Q: The target is a MafI family immunity protein from Xanthomonadaceae: MSRELSFIDKCIRGQELPDGIDGAVQAWHDDASIEMELSEYIGLTEEEYSAWLLDSSVILSVITARTNGQTFDEYIKGAMALPLAARGQGLSENSPVVKWLRRTGRIK

The starting minibinder is: KKREKRIERLKKDLEKLIKVFEQINGKNEDKLEEIREELKELIKEQFESGISYREIVQNLKQIIEEYFDE

Structure prediction before any mutation:
């Protein structure tokens, strides 16, 4: 039952850098023998994947949330309670991910 | 067959993007139905032209975003 670590898992362990994600996606894309779906290969839940489609910088928030032991929604909710200057990268009231989470009732 | 799975995943990503933008902006079923089919054809064209997965997704996102812009 051994599985390779996902891209996200490798980032958490310090074995990959988050900015390598485009390369990981391209490797998945170019190797048709990879049977798993892209979300599984990268290591995102379907909700995280939808957020990542909206804004690719979300990958940093996902990594941070998991490092903190939080869900993605919990992380974003906590970050949005901070002043704009203290928030994580790319988290503003105008962010499509923040708008989406609010509209679906996931954060205030 | 595996290439077909990649195209189908891109179409699934398209549907996720449309759903998410509708949740953000409110539904507009008539306008999105026609653009949906155009975007599916764009996926095939770009995939067959060798455009990267990430670039295809970004192109879809940009078109949908501009469609909802003021």
């Amino acid at each position: 039952m051994s599985r390779e670590l996902s891209f996200i898992d490798k980032c958490i362990r310090g074995q990959e850098l988050p900015d390598g994600i485009d390369g990981a996606v391209q490797a998945w894309h170019d190797d048709a023998s990879i049977e798993m779906e892209l979300s599984e290969y990268i290591g995102l839940t379907e909700e995280e994947y939808s957020a990542w489609l909206l804004d690719s910088s979300v990958i940093l928030s996902v990594i941070t949330a998991r490092t903190n032991g939080q869900t993605f929604d919990e992380y974003i909710k906590g970050a949005m309670a901070l002043p704009l200057a203290a928030r994580g990268q790319g988290l503003s009231e105008n962010s499509p991910v923040v708008k989406w989470l609010r509209r679906t009732g996931r954060i205030k | 067959k595996k290439r077909e799975k990649r195209i189908e995943r891109l179409k699934k990503d398209l549907e996720k993007l449309i759903k998410v933008f509708e949740q953000i902006n409110g539904k507009n079923e008539d306008k999105l139905e026609e653009i949906r089919e155009e975007l599916k054809e764009l996926i095939k064209e770009q995939f067959e032209s060798g455009i990267s997965y990430r670039e295809i997704v970004q192109n879809l996102k940009q078109i949908i975003e501009e469609y909802f812009d003021e």

A: Every structure and outcome here comes from computation, and none from measurement.

Q: Should I prioritize a design with F to W at position 21 and F to Y at position 47?

A: No, predicted binding falls. Both swaps enlarge a binder ring. Y47 still rests against target H29, but W21 loses the contact F21 makes with target L54, perhaps because the larger ring fits poorly.

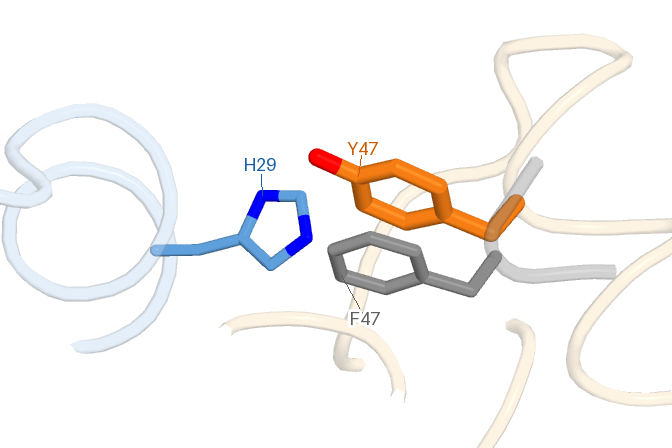
F to Y at position 47 beside target H29, with the old side chain gray, the new one orange and target residues blue. Each close-up shows one of several predicted models, with close polar atoms joined by dashes; the discussion ignores those that don't recur across predictions.

Q: Do R to L at position 9, V to S at 20 and K to I at 61 improve or spoil binding?

A: They seem to do neither in the prediction. L9 stays against target W28 but gives up the salt bridge to target E37. S20 keeps the same neighbors, target L54 and W100, while I61 loses a hydrogen bond to the target L54 backbone. Neither lost bond looks essential.

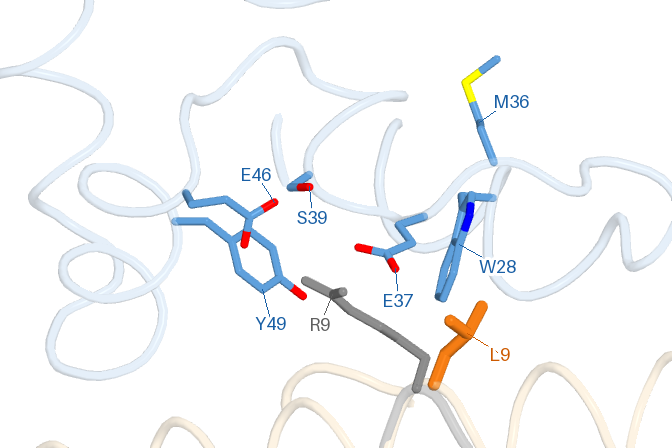
R to L at position 9, with target W28, E37 and Y49.

Q: What do R to L at position 9, V to S at 57 and K to R at 61 do to affinity?

A: Nothing meaningful; predicted affinity holds steady. The same two bonds go, though L9 still meets target W28 and R61 meets target L54. Binder position 57 only grazes target L53 either way.

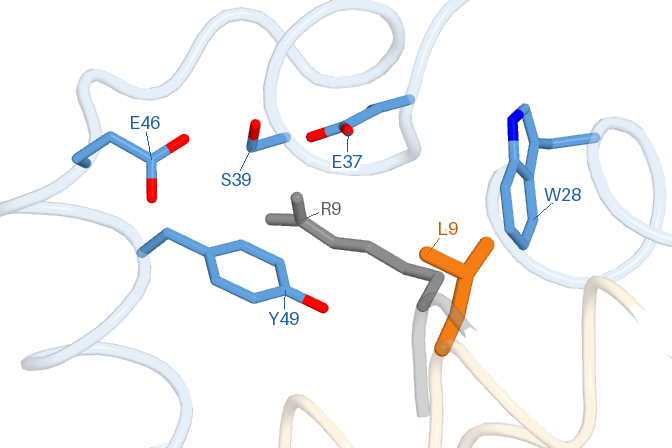
R to L at position 9, near target W28, E37 and E46.

Q: Is R to M at position 6 with D to K at 13 worth prioritizing?

A: No, predicted binding falls sharply, and no reliable bound arrangement emerges. In the incumbent, R6 hydrogen-bonds to the backbone of target W28 and D31, and D13 to target Y49. Methionine cannot donate such bonds and lysine reverses a charge, so either could be responsible.

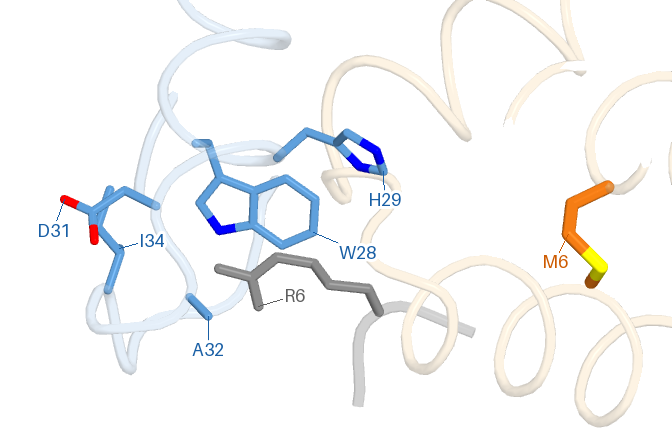
R to M at position 6, overlaid on the incumbent's pose, with target W28, H29 and D31.

Q: Do F to W at position 47, R to E at 54 and K to G at 61 help or hurt?

A: They are predicted to hurt badly, leaving the binder's placement uncertain. Binder R54 forms a salt bridge with target D22, which glutamate would probably repel. Glycine may also loosen the third helix, and W47 adds bulk by target H29.

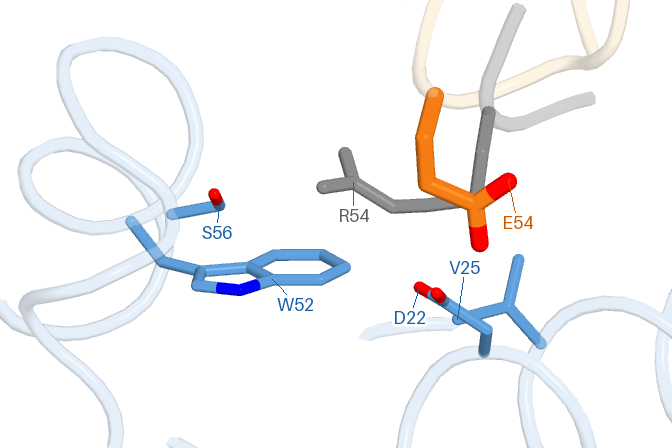
R to E at position 54, with target D22, V25 and W52.

Q: How does affinity respond to S to T at position 52, Y to V at 53 and R to H at 54?

A: It drops steeply in the model. Binder Y53 lies across target V25, W28, H29 and L38, whereas the small valine reaches only H29. H54 touches target D22 without the salt bridge, and T52 remains marginal. Losing the ring's broad coverage is a plausible cause.

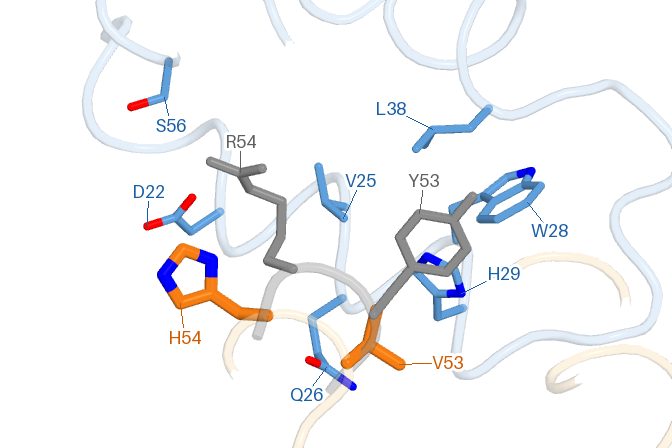
Y to V at position 53 and R to H at 54, with target D22, V25, W28, H29 and L38.

Q: Should I favor K to S at position 2, Q to V at 23 and Y to N at 53?

A: No, binding is expected to weaken. N53 hydrogen-bonds to target H29 but abandons the rest of that largely nonpolar patch. V23 loses a hydrogen bond to target W100, while S2 stays by target A32. The missing ring is again a suspect.

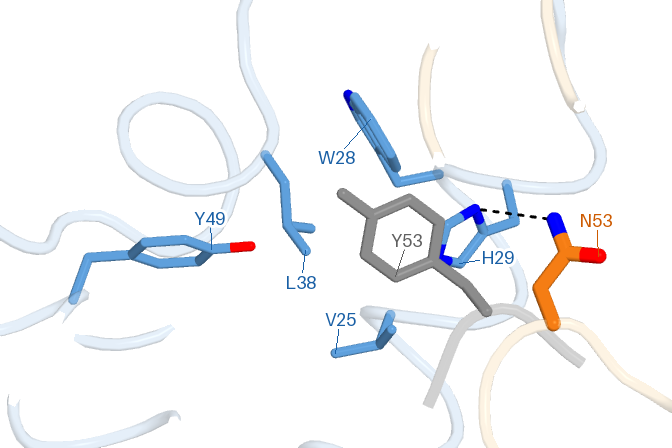
Y to N at position 53, with target V25, W28, H29 and L38.

Q: Do V to I at position 20, I to R at 24 and R to K at 54 improve or spoil binding?

A: Neither, by prediction. I20 adds a contact with target S50. R24 trades target L54 for K99, keeping W100 and a backbone hydrogen bond to R103. K54, still positive, preserves the salt bridge to target D22.

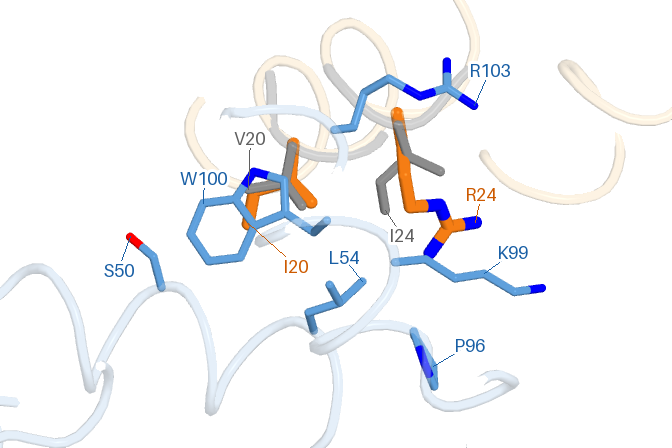
I to R at position 24 and V to I at 20, with target S50, L54, K99, W100 and R103.

Q: What do L to Y at position 17, V to I at 20 and K to L at 61 do to affinity?

A: They lower predicted affinity greatly, with no dependable binding geometry. I20 and other swaps at 61 are tolerated in earlier designs, so suspicion falls on Y17. It may be too bulky where leucine sits against target L53.

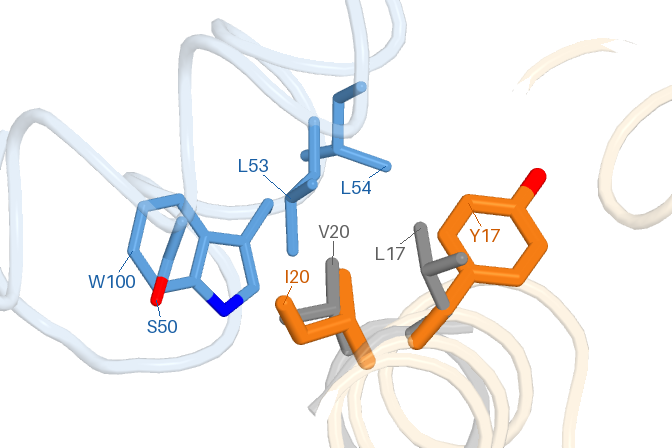
V to I at position 20 and L to Y at 17, with target L53, L54 and W100.

Q: Would you prioritize R to V at position 6, L to Y at 17 and I to V at 24?

A: No, modelled binding falls a long way. Y17 reaches target L53 and L54, but binder F21 loses L54, suggesting crowding. V6 loses its hydrogen bonds to the target backbone, and V24 the one to target R103, so the blame may be shared.

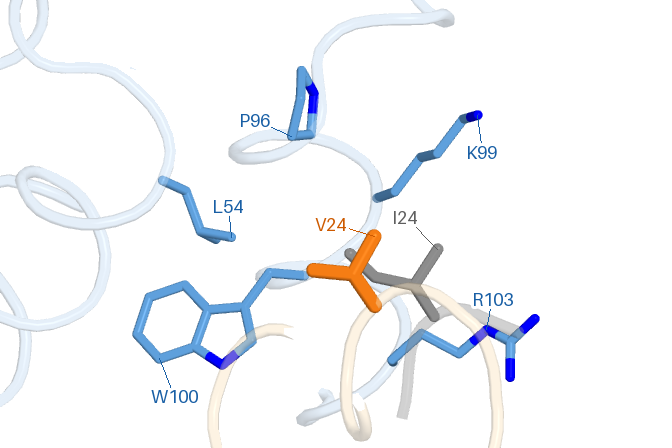
I to V at position 24, with target L54, K99, W100 and R103.

Q: Do K to V at position 2, R to L at 6 and I to Y at 24 help or hurt?

A: The prediction hardly moves. L6 lacks arginine's hydrogen bonds, but binder K5 takes them up with target W28 and D31, perhaps compensating. V2 adds target H29, and Y24 hydrogen-bonds to target K99. Binder Y53 loses two contacts without an evident net cost.

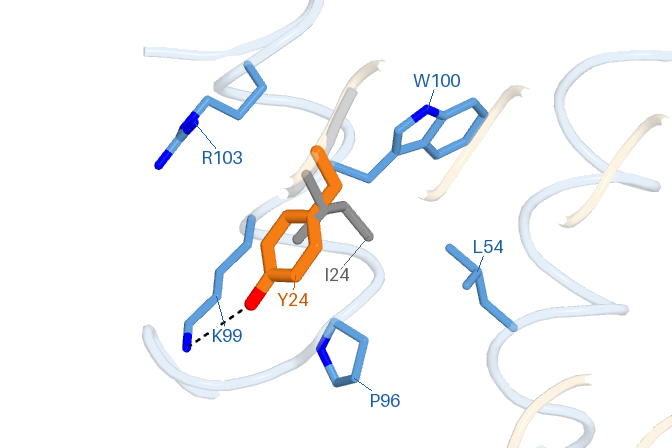
I to Y at position 24, with target L54, K99, W100 and R103.

Q: What is the effect on affinity of K to L at position 2 and I to W at 24?

A: They lower it in the prediction. L2 still touches target A32, while W24 leaves target L54 and W100 for P96 and K99. The tolerated Y24 also leaves that pair, so these contacts don't fully explain the drop.

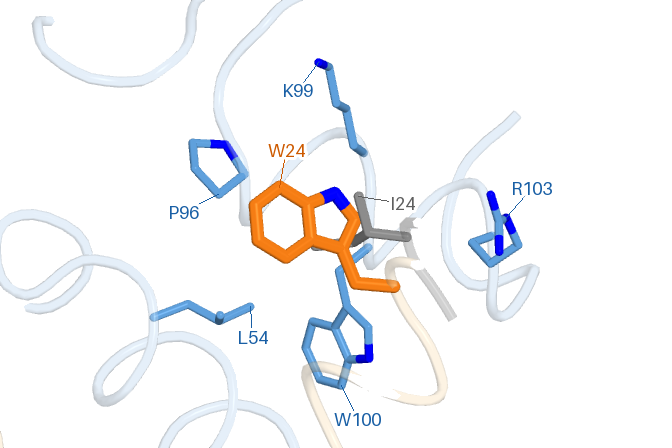
I to W at position 24, with target L54, P96, K99 and W100.

Q: Should I prioritize R to D at position 9 with V to A at 20?

A: Yes, predicted binding rises, and this becomes the incumbent. D9 keeps target W28 but loses Y49 and the E37 salt bridge. A20 still meets target L54 and W100. Smaller side chains might let the first helix settle better, but the contacts show no clear reason.

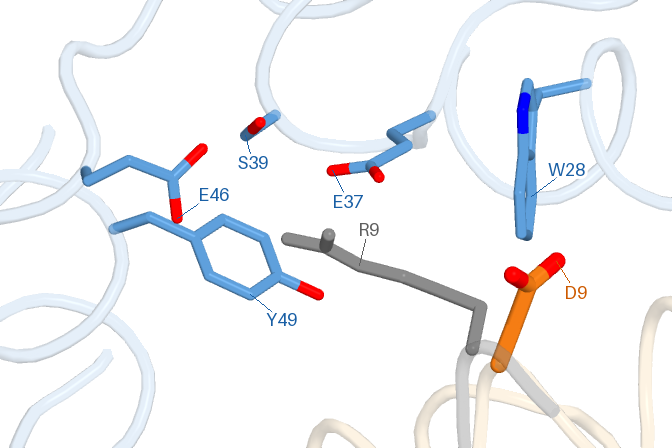
R to D at position 9, with target W28, E37 and Y49.

Q: Do K to P at position 2, F to Y at 47 and R to S at 54 improve or spoil that incumbent?

A: They are predicted to improve it, and all three carry forward. Y47's hydroxyl adds a hydrogen bond to target H29, S54 replaces the salt bridge to target D22 with a hydrogen bond, and P2 stays on target A32. The gain comes despite binder D9 now lying near the like-charged target E37. Y47 also appears in a weaker design, and no swap can be credited alone.

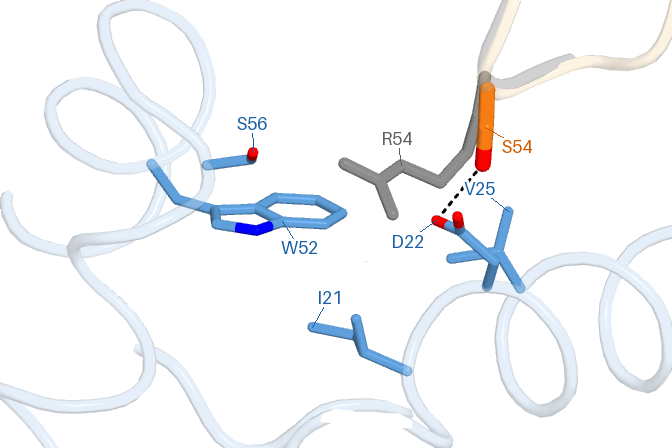
R to S at position 54, with target D22, V25 and W52.

Q: What do D to Y at position 13 and S to L at 54 do to affinity?

A: They cut predicted affinity heavily, and the model finds no trustworthy pose. Y13 puts a large ring where aspartate bonds to target Y49, and leucine cannot hydrogen-bond to target D22. Either change could matter.

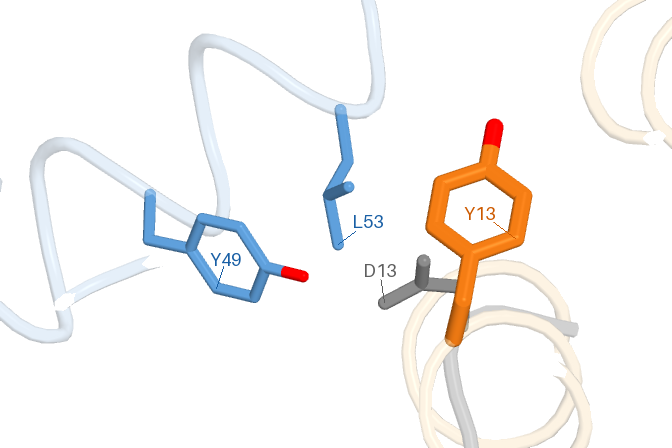
D to Y at position 13, with target Y49 and L53.

Q: Is there reason to prioritize I to V at position 7 and E to D at 29?

A: No particular reason; predicted binding is about unchanged, and the incumbent stays. Both swaps are conservative, at binder positions with no lasting hold on the target.

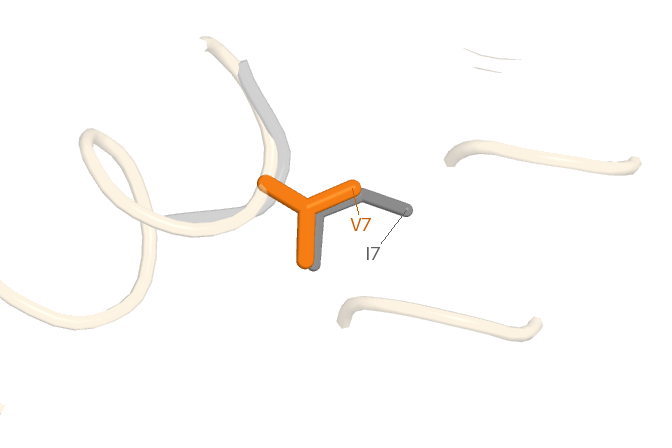
I to V at position 7, with no target residue near enough to draw.

Q: Do K to I at position 16, Q to E at 23 and E to Q at 70 improve or spoil binding?

A: They improve predicted binding and are kept. I16 gives up a salt bridge to target E46 but lies against Y49, S50 and L53, a surface that plausibly suits a nonpolar side chain. E23 retains the hydrogen bond to target W100, and Q70 stays off the interface. Their separate shares are unknown.

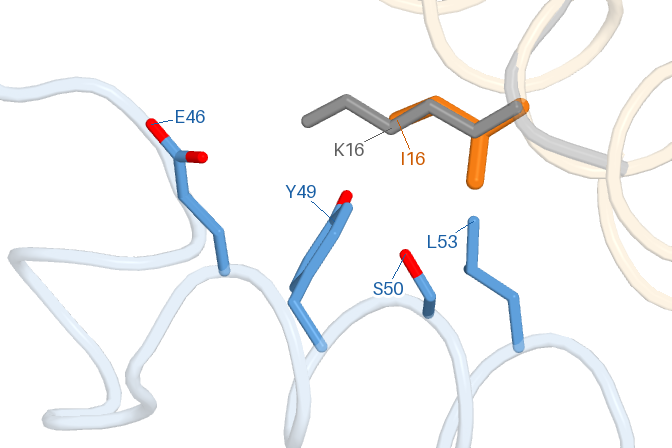
K to I at position 16, with target E46, Y49, S50 and L53.

Q: Which design is best overall?

A: That last one, predicted to bind far better than the start, with a confidently modelled interface: KPREKRIEDLKKDLEILIKAFEEINGKNEDKLEEIREELKELIKEQYESGISYSEIVQNLKQIIEEYFDQ

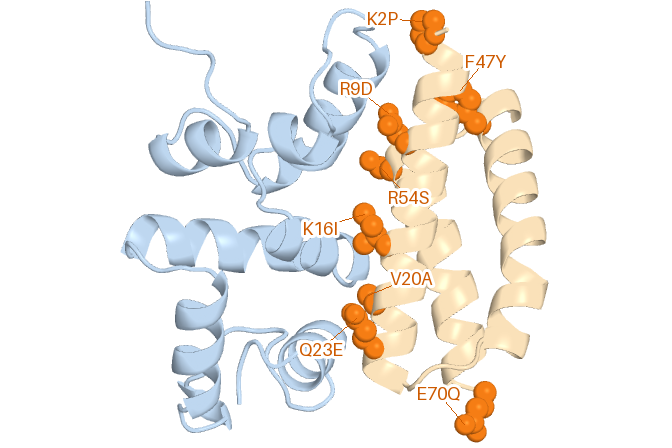
The final complex, target pale blue and binder pale orange, with side chains that differ from the start as orange spheres.

Q: What does this target want from a binder?

A: The predictions favor nonpolar contact along the binder's first helix: I16, L17, a small A20, F21 and I24 over target Y49, L53, L54 and W100. On the third helix, they favor the Y53 ring across target V25, W28, H29 and L38.

Around these they favor hydrogen bonds from binder R6 to the target W28 backbone, D13 to Y49, E23 to W100, Y47 to H29 and S54 to D22. The starting salt bridges at binder positions 9, 16 and 54 appear dispensable.

Since the swaps come in groups, the cautions are inferences: avoid larger rings at 17 and 21, tryptophan at 24, replacing D13, shrinking Y53, and acidic or nonpolar side chains at 54.